This tutorial's target is the putrescine transport ATP-binding protein PotA from Pseudomonadota.

Target sequence: MNQPRVLLLDEPLGALDLKLREQMQVELKKLQQSLGITFIFVTHDQSEALSMSDRVAVFNNGRIEQVDAPQDLYLHPRTAFVAGFVGTANVFAAEAARRLCGMAGSWSLRPEHVRLQGGGEVQAVQYQGAATRIELRLADGDKLLVSQANIDGAAAASVPRTGQIVQASWSRSAMTPLESGG

Starting binder, a 71-residue minibinder: DEEEFEEIFEQIIEVLEENGVELSEEEREELREEFPPFRDDGEAERFSFVFFTKDGNEIVVEVQPPRPPSQ

Computed backbone of the complex, before any changes:
Amino acid sequence: MNQPRVLLLDEPLGALDLKLREQMQVELKKLQQSLGITFIFVTHDQSEALSMSDRVAVFNNGRIEQVDAPQDLYLHPRTAFVAGFVGTANVFAAEAARRLCGMAGSWSLRPEHVRLQGGGEVQAVQYQGAATRIELRLADGDKLLVSQANIDGAAAASVPRTGQIVQASWSRSAMTPLESGG
Amino acid sequence: DEEEFEEIFEQIIEVLEENGVELSEEEREELREEFPPFRDDGEAERFSFVFFTKDGNEIVVEVQPPRPPSQ
């Protein structure tokens, strides 16, 4: 049977345990190579799309929000929707951006681009292995997320505690302007 | 090559409809214009489409073209 040019697989591996899933992936790849056809996989796991694809198109309400390589979706999200879809971001609506940064329009800022110094209040600290996530409450009540890489040595002494007063800073170049989300 | 593109496109539309995501004619044309699954340089791209239903569930459609054997 050499009729189909495309094979559709609807969550074909999601029900299998990890070991059997890996074995089936090998067999599917062998089949694809022997037949020379395009596979279409349907899944509900966005992490596979972001790690395995050369380009990703994000649709929201029947509209294309953005089409880019995964790295560019992360570093240069065009909308708040995309910024929240790929990883974690601080999203400043226009009023907050004007109030906090003197900037017009909406902007996003990735937590790892925020640096801490003394002067702000820490609300939560989460150790996540390679990085530590810190939540701050700013003077006007706004929330700011910070992510610090966990690096050996004296840097361990810089991890703040809940209730500690620190100051957040970042460069304007780390902020990404957001387009109106249609 | 154009026939393969059209077959892929139709399969994506059918999958979306089966999963509760229906596109208007205008939305289908927008998807078609932004859908470059294959390049002339012979390097096939892995391309993913992420859609969201009205219930907020995500549907990821990954198009995986065949790859030539490694040299």
């Amino acid at each position: 049977m050499n009729q189909p040019r495309v094979l559709l697989l609807d969550e074909p591996l999601g029900a299998l345990d990890l070991k059997l899933r890996e074995q089936m992936q090998v067999e599917l790849k062998k089949l694809q190579q022997s037949l020379g056809i395009t596979f279409i996989f349907v899944t509900h796991d966005q992490s596979e799309a972001l790690s395995m694809s050369d380009r990703v198109a994000v649709f929201n309400n029947g509209r294309i929000e953005q089409v880019d390589a995964p790295q560019d979706l992360y570093l240069h999200p065009r909308t708040a929707f995309v910024a929240g879809f790929v990883g974690t971001a601080n999203v400043f609506a226009a009023e907050a951006a004007r109030r906090l940064c003197g900037m017009a329009g909406s902007w996003s800022l990735r937590p790892e681009h925020v640096r801490l110094q003394g002067g702000g209040e820490v609300q939560a600290v989460q150790y996540q292995g390679a990085a530590t996530r810190i939540e701050l409450r700013l003077a006007d009540g706004d929330k700011l997320l910070v992510s610090q890489a966990n690096i050996d040595g004296a840097a361990a002494a810089s991890v703040p505690r809940t209730g500690q007063i620190v100051q957040a800073s970042w460069s304007r170049s780390a902020m990404t302007p957001l387009e109106s989300g249609g | 090559d154009e026939e393969e593109f059209e077959e892929i496109f139709e399969q994506i539309i059918e999958v979306l409809e089966e999963n509760g995501v229906e596109l208007s004619e205008e939305e289908r044309e927008e998807l078609r214009e932004e859908f470059p699954p294959f390049r002339d340089d012979g390097e096939a791209e892995r391309f993913s489409f992420v859609f969201f239903t009205k219930d907020g569930n995500e549907i990821v459609v990954e198009v995986q073209p065949p790859r030539p054997p490694s040299q």

Structures and binding outcomes alike are computed, not measured: each binding label rests on how the interface scores in a predicted structure.

Step 1 applies Val61Gln + Glu62Leu to the starting design, which serves as the first baseline, the best design so far. The pair ranks worse, so the baseline stays. Both residues lie on the binder's second strand. Val61 only grazes the target's Ile40 and Phe41, while Glu62 pairs through its backbone with target Phe41 and sits near target Glu48, a like charge. With both mutations, the model no longer settles on a confident pose. Polar Gln61 may suit the nonpolar neighbors less well than valine.

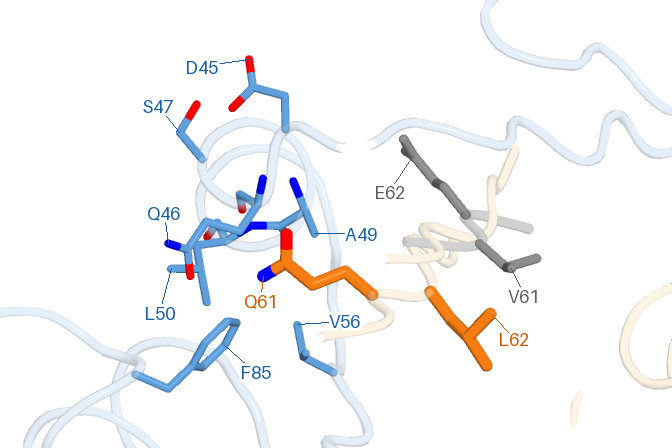
Close-up of Glu62Leu and Val61Gln, with old side chains gray, new ones orange and target residues, including Ala49, Val56 and Phe85, blue. Throughout, dashed lines are the polar contacts of just the one model drawn; some don't hold up in repeat predictions, and the text doesn't count them.

Step 2 tests Glu30Asp + Arg46Glu. Predicted binding is reduced, and neither mutation is kept. Glu30, on the second helix, packs against target Ile64. Arg46, on the first strand, lies over target Met52 and Ser53, pairs by backbone with Asp54 and Arg55, and has the like charge of target Lys29 nearby. The variant's placement is uncertain. Glu46 removes that clash of charges, but it may bring a new one with target Asp54.

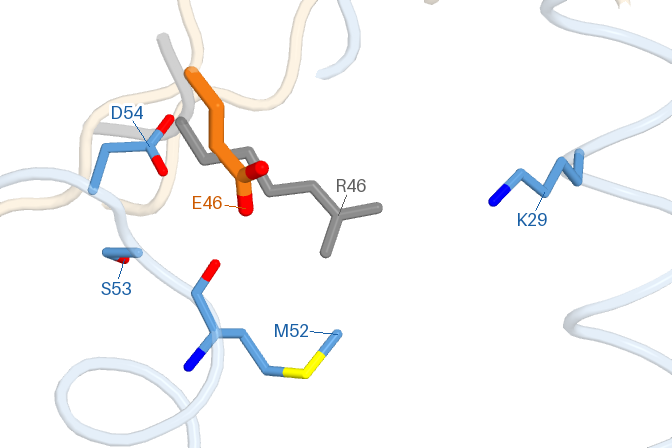
Close-up of Arg46Glu beside target Lys29, Met52, Ser53 and Asp54.

Step 3 combines Phe51Leu + Glu62Tyr, and the result ranks worse than the baseline, which is retained. Phe51, on the first strand, rests on target Phe59; Glu62 has the backbone pairing and nearby like charge already described. No reliable interface is predicted for the variant. Leu51 gives up an aromatic partner for Phe59, a possible cost, though the two mutations cannot be separated.

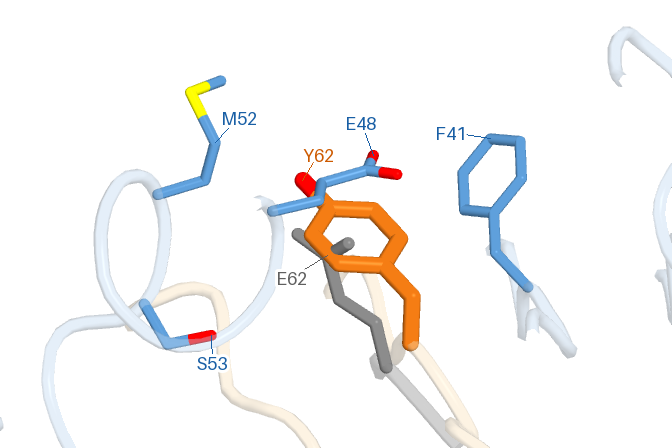
Close-up of Glu62Tyr with target Phe41, Glu48, Met52 and Ser53.

Step 4 brings in Glu4Gln + Leu31Trp + Phe49Asp + Glu62Pro. It ranks worse, and the baseline is unchanged. In the baseline, Glu4 on the first helix hydrogen-bonds to target Thr38, Leu31 on the second helix packs on Phe59, and Phe49 on the first strand covers Ala57 and Phe59. The model gives no dependable contacts for the four replacements. Asp49 would set a charge against a nonpolar patch, a likely contributor.

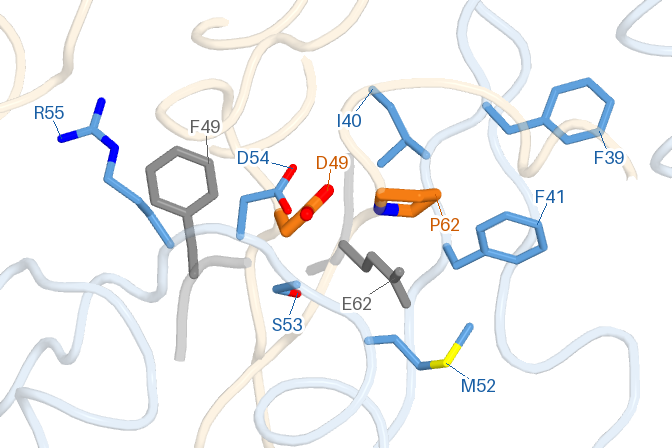
Close-up of Glu62Pro and Phe49Asp near target Phe41, Met52, Asp54 and Arg55.

Step 5 pairs Glu4His + Glu58Thr. Predicted binding is again reduced, so both are dropped. Glu4 holds its hydrogen bond to target Thr38, and Glu58, on the second strand, uses its backbone to bond target His44. The new pose is not confident enough to show what replaces them. Losing the Glu4 bond may matter, but this pair does not isolate it.

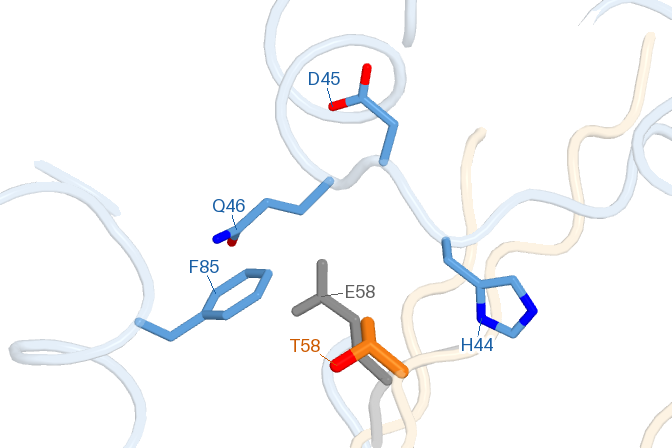
Close-up of Glu58Thr with target His44, Asp45, Gln46 and Phe85.

Step 6 shortens two side chains with Glu62Asn + Gln64Asn. The variant ranks worse and is set aside. Gln64, near the end of the second strand, bonds target Gln32 and Phe39 through its backbone and packs on Phe41. The variant's interface cannot be read with confidence. Asn64 is shorter than glutamine and may cover Phe41 less well.

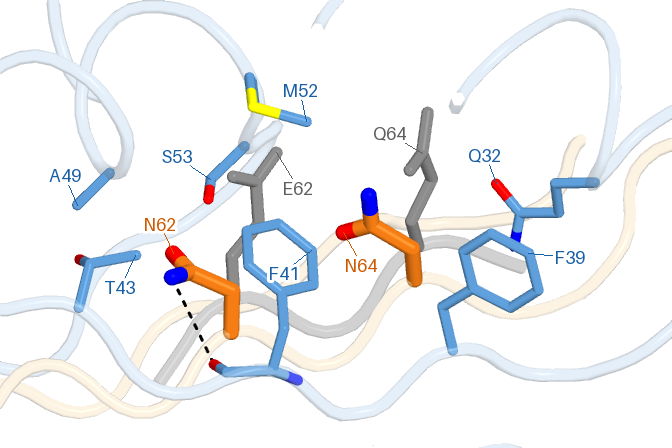
Close-up of Glu62Asn and Gln64Asn near target Gln32, Phe39, Phe41 and Met52.

Step 7 introduces Leu31Lys + Phe47Asp; this ranks worse, and the baseline holds. Leu31 packs on target Phe59, while Phe47, on the first strand, touches Arg55, Ala57 and Val67. The model does not commit to a pose for the pair. Lys31 would place a charge against aromatic Phe59, which probably hurts; the part played by Asp47 is unclear.

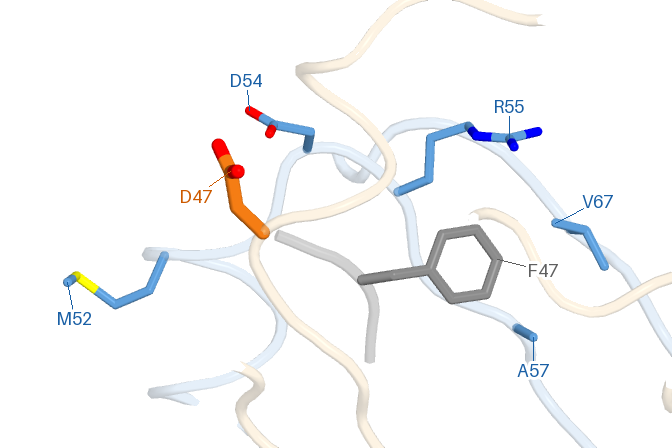
Close-up of Phe47Asp with target Asp54, Arg55, Ala57 and Val67.

Step 8 makes Pro36Glu + Arg46Ser, with predicted binding reduced and nothing carried forward. Pro36, on the second helix, has only a faint contact with target Arg55. Arg46 keeps its backbone pairing with Asp54 and Arg55 in the baseline, with Lys29 close by. The variant's pose is too uncertain to compare, and the known contacts do not explain the drop.

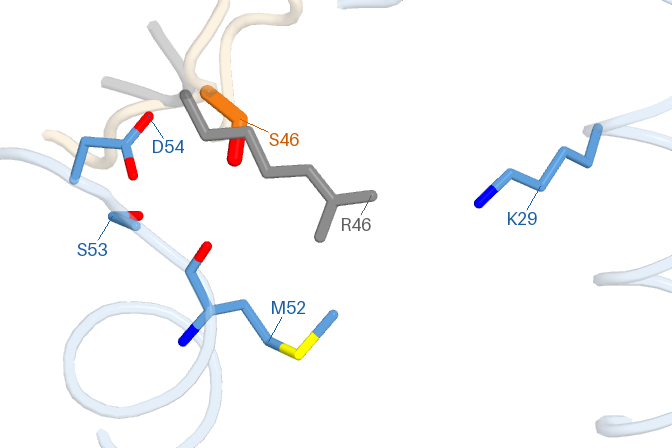
Close-up of Arg46Ser beside target Lys29, Met52, Ser53 and Asp54.

Step 9 joins Pro37Arg + Arg46Ala + Asn57Arg + Glu62Ile. It ranks better, and all four mutations enter the new baseline. Ala46 keeps the backbone bonds to target Asp54 and Arg55 and still packs on Ser53, without a charge near Lys29. Ile62 keeps its pairing with Phe41 and now packs on Phe41, Glu48 and Met52. Arg37 and Arg57 make only slight contacts, with Arg55 and His44. Elsewhere, Ile59 reaches His44 and the Gln64 side chain bonds the backbone of Met52. Removing two like-charge contacts probably helps, though the four mutations are not tested apart.

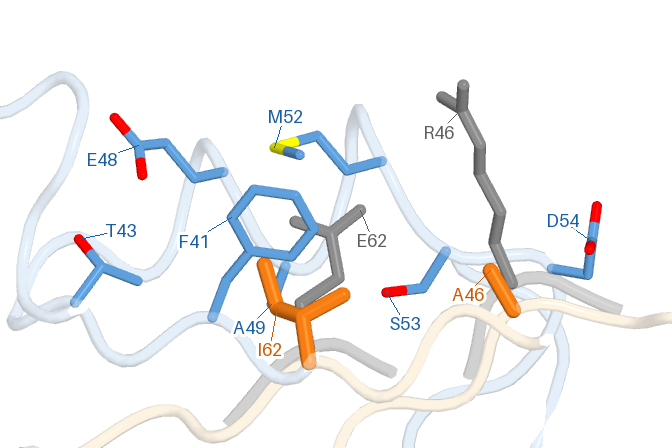
Close-up of Glu62Ile and Arg46Ala near target Phe41, Glu48, Met52 and Asp54.

Step 10 tries Arg57Phe + Pro65Gln on this baseline. The variant ranks worse, and Arg57 and Pro65 remain. Arg57, on the second strand, lightly touches target His44; Pro65, in the loop that follows, bonds Gln32 through its backbone. No trustworthy pose emerges. With so little side-chain contact at either position beforehand, the contacts leave the loss unexplained.

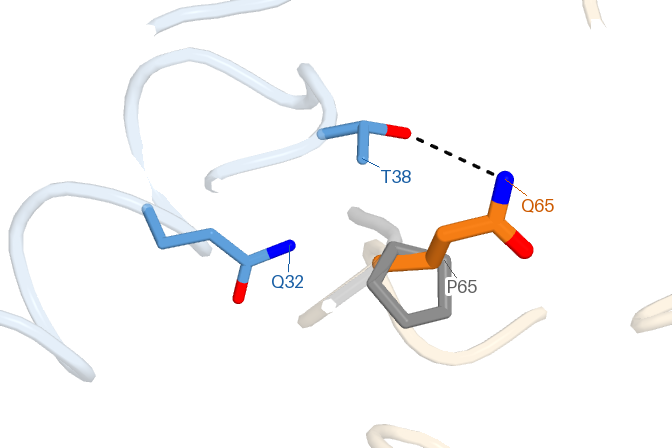
Close-up of Pro65Gln with target Gln32 and Thr38.

Step 11 sets Phe47Glu + Ser48Leu + Glu58Gln + Ile62Glu together. It ranks far worse, and the baseline stands. Ser48, on the first strand, packs on target Ala49 and Val56, hydrogen-bonds to Ser53 and pairs by backbone with Arg55 and Ala57. Glu58 also packs on Phe85. All of these contacts become uncertain. Glu62 would restore a negative charge beside target Glu48, one plausible part of a large joint loss.

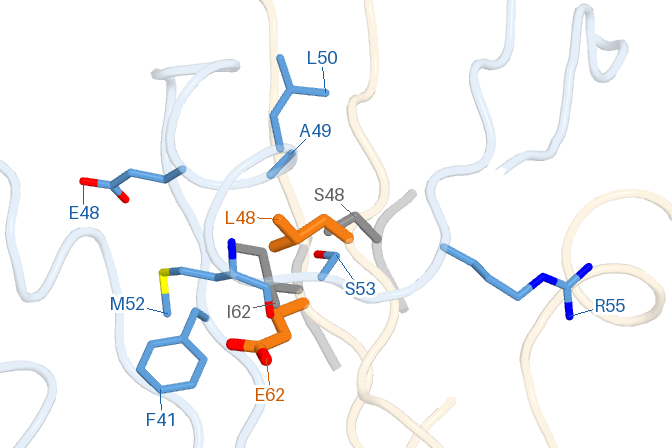
Close-up of Ser48Leu and Ile62Glu near target Phe41, Glu48, Ala49 and Ser53.

Step 12 consists of Glu27Leu + Ser48Ala. Predicted binding is improved, and both become part of the baseline. On the second helix, Glu27 packs on target Gly62 and bonds its backbone; Leu27 loses that bond but packs on Phe59 as well as Gly62. Ala48 gives up the bond to Ser53 yet keeps its packing on Ala49 and Val56 and its backbone pairing. Gln11 gains contact with Ile40, while Gln64 loses its bond to Met52. Nonpolar side chains seem to suit these nonpolar neighbors, although the two effects are not separated.

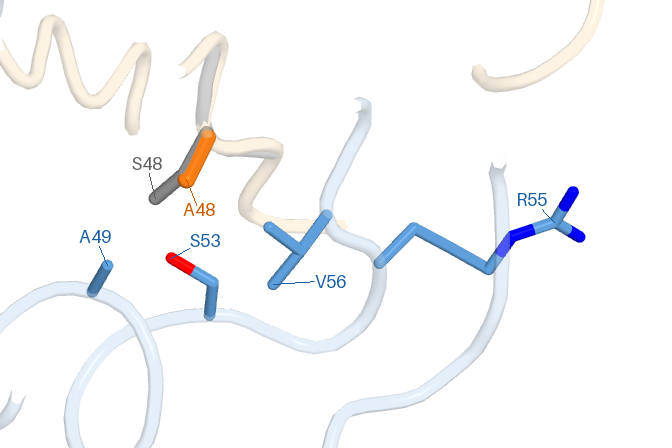
Close-up of Ser48Ala with target Ala49, Ser53, Arg55 and Val56.

Step 13 applies Ala48Glu + Phe51Tyr + Phe52Tyr + Gln64His. The combination ranks far worse and is discarded. Before it, Phe51 packs on target Phe59 and Phe52 on Phe81 and Phe85, all from the first strand. Afterward the model cannot place the binder confidently. A charged Glu48 next to target Ala49 and Val56 is a likely problem, but the others may share the blame.

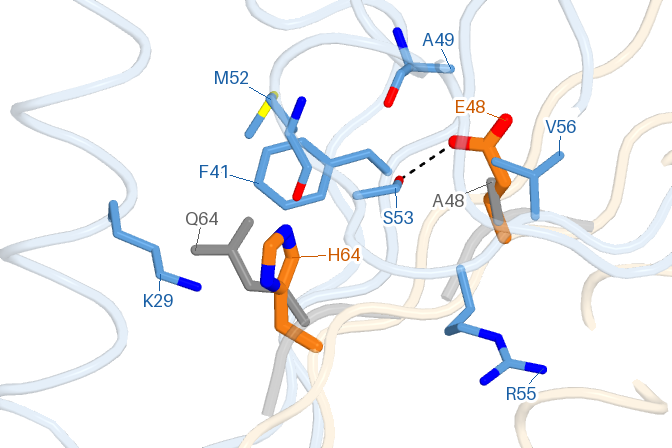
Close-up of Gln64His and Ala48Glu near target Lys29, Phe41, Ala49 and Val56.

Step 14 changes Leu31Val + Glu45Pro + Gln64Met + Pro66Tyr. Predicted binding is essentially unchanged, and the baseline is kept. Val31 packs on target Phe59, Pro45 stays against Asp54, and Met64 adds contact with Lys29 while keeping its backbone bonds. Tyr66, in the final loop, stays on Gly36 and Ile37, reaches Gln33, and trades packing on Thr38 for a backbone bond. These extra contacts bring no clear predicted gain.

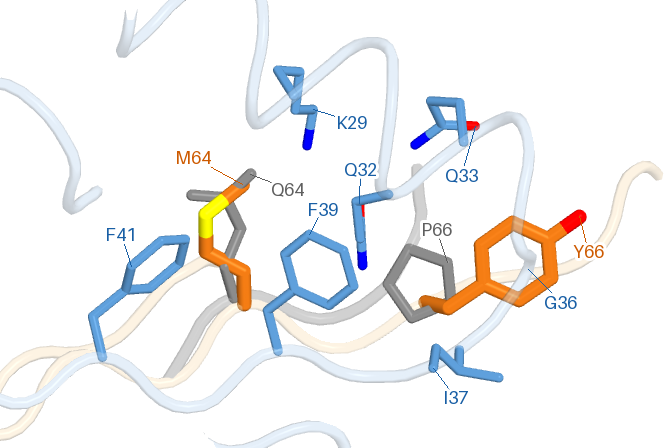
Close-up of Gln64Met and Pro66Tyr near target Lys29, Gln33, Ile37 and Phe41.

Step 15 makes Leu23Val + Val60Ser, which ranks better; both move into the baseline. Position 23, in the loop between the helices, has no steady target contact before or after. Ser60, on the second strand, keeps its backbone pairing with target Thr43 but loses packing on Thr43 and Ala49. Glu58 gains a side-chain bond to the backbone of Gln46, and Ile59 reaches Val42, while Ala48 loses Ala49 and Ile62 loses Glu48. This mixed exchange does not clearly explain the gain.

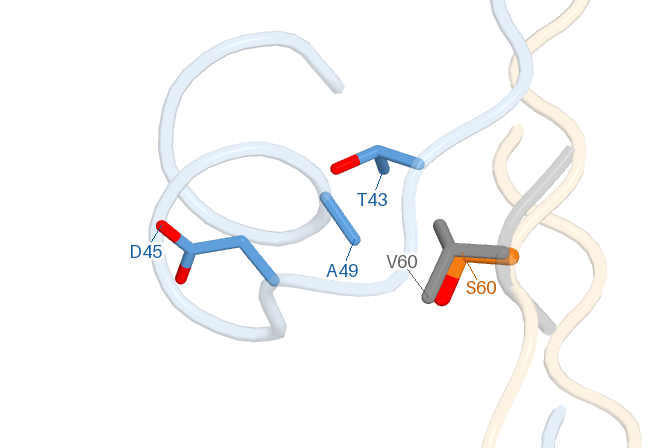
Close-up of Val60Ser with target Thr43, Asp45 and Ala49.

Step 16 combines Glu30Ser + Arg37Leu + Ile62His + Arg67Trp. It ranks far worse, leaving the baseline as it was. The pose shifts: His62 bonds target Gln46 and pairs with Ala57 and Phe59 instead of Phe41. Ser30 loses the contacts Glu30 made with Phe59, Arg63 and Ile64. Leu37 and Trp67 find no steady partner, and Leu27 leaves Phe59. Losing the negative charge near Arg63 may contribute to the large drop.

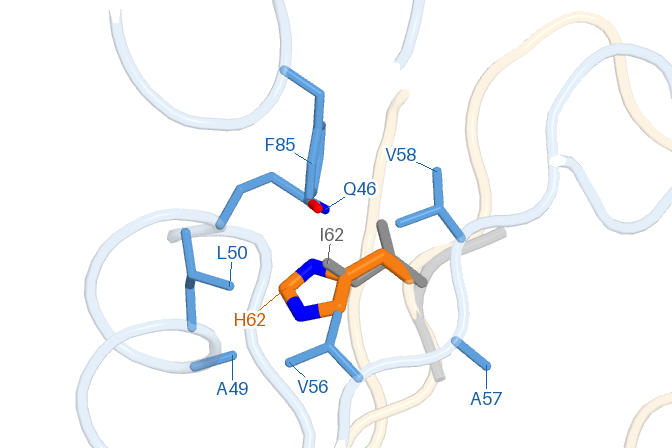
Close-up of Ile62His near target Gln46, Ala49, Leu50 and Phe85.

Step 17 tests Ala48Leu + Phe52Pro, and predicted binding is reduced; neither is adopted. Leu48 actually gains packing on target Ala49 and Leu50 and keeps its backbone pairing. Pro52 still touches Phe81 and adds Phe59, but loses Phe85. New salt bridges, Glu45 to Arg55 and Arg67 to Asp54, do not rescue the ranking. The loss of an aromatic side chain at 52 may outweigh them.

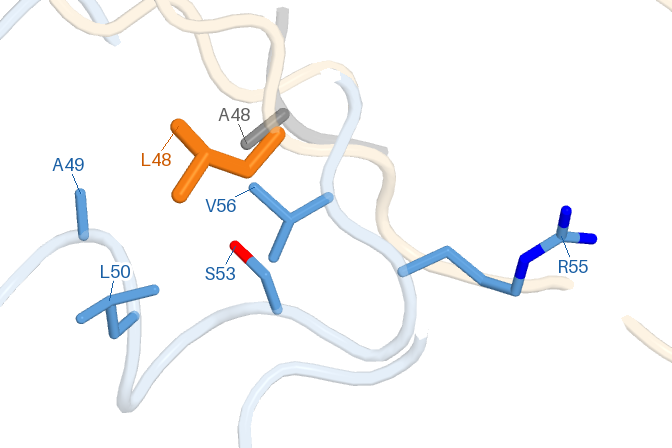
Close-up of Ala48Leu with target Ala49, Leu50, Arg55 and Val56.

Step 18 introduces Phe47Glu + Phe52Tyr + Pro65Lys. The variant ranks better, and all three join the baseline. Glu47 still packs on target Arg55 and adds a salt bridge to it. Tyr52 keeps Phe81 but not Phe85, and Lys65 retains the backbone bond to Gln32. Glu34 also forms a salt bridge with Arg55, and Glu45 turns from Asp54 to one with Lys29. Opposite charges around Arg55 and Lys29 probably help, though no single mutation earns the credit.

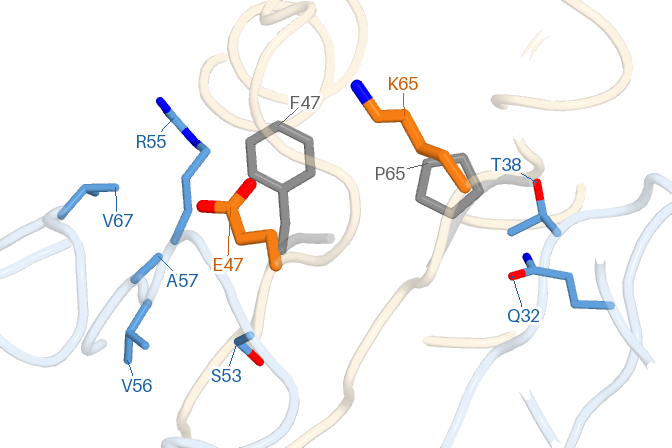
Close-up of Phe47Glu and Pro65Lys near target Gln32, Thr38, Arg55 and Val67.

The design from step 18 is the overall best, and it ranks far better than the start.

Final binder: DEEEFEEIFEQIIEVLEENGVEVSEELREELREEFPRFRDDGEAEAEAFVFYTKDGREISVIVQKPRPPSQ

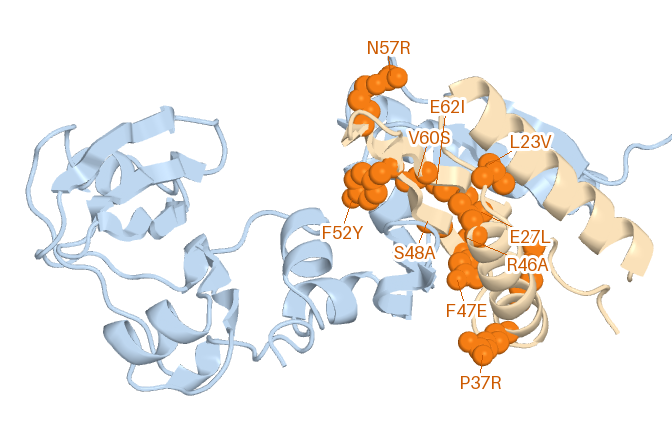
The whole final complex, with the target pale blue, the binder pale orange and the side chains that differ from the start shown as orange spheres.

What does this target want from a binder? The predictions favor two binder strands that keep their backbone pairing: positions 46, 48 and 50 along target Asp54 to Phe59, and 60, 62 and 64 along Phe39 to Thr43. Position 48 favors small alanine; the variants with leucine or glutamate there all rank lower. Position 62 does best as isoleucine, but the losing leucine variant also carried Val61Gln, so being nonpolar may not be enough. At 46, alanine appears in a gain, while serine and glutamate appear in losses.

Aromatic residues at 49, 51 and 52 cover target Phe59 and Phe81, and Leu27 and Leu31 add nonpolar contact from the second helix. Tyrosine at 52 occurs in both a large loss and a gain, so its value depends on its companions or remains unresolved. The same doubt applies to glutamate at 47. Even so, negative side chains at 34, 45 and 47 suit target Arg55 and Lys29 in the final model, and Glu30 is best left alone.

The predictions advise against positive charge near Lys29, negative charge near Glu48, and charge pressed against Ala49, Val56 or Phe59. They also warn against counting contacts alone: steps 14 and 17 both add some without ranking better.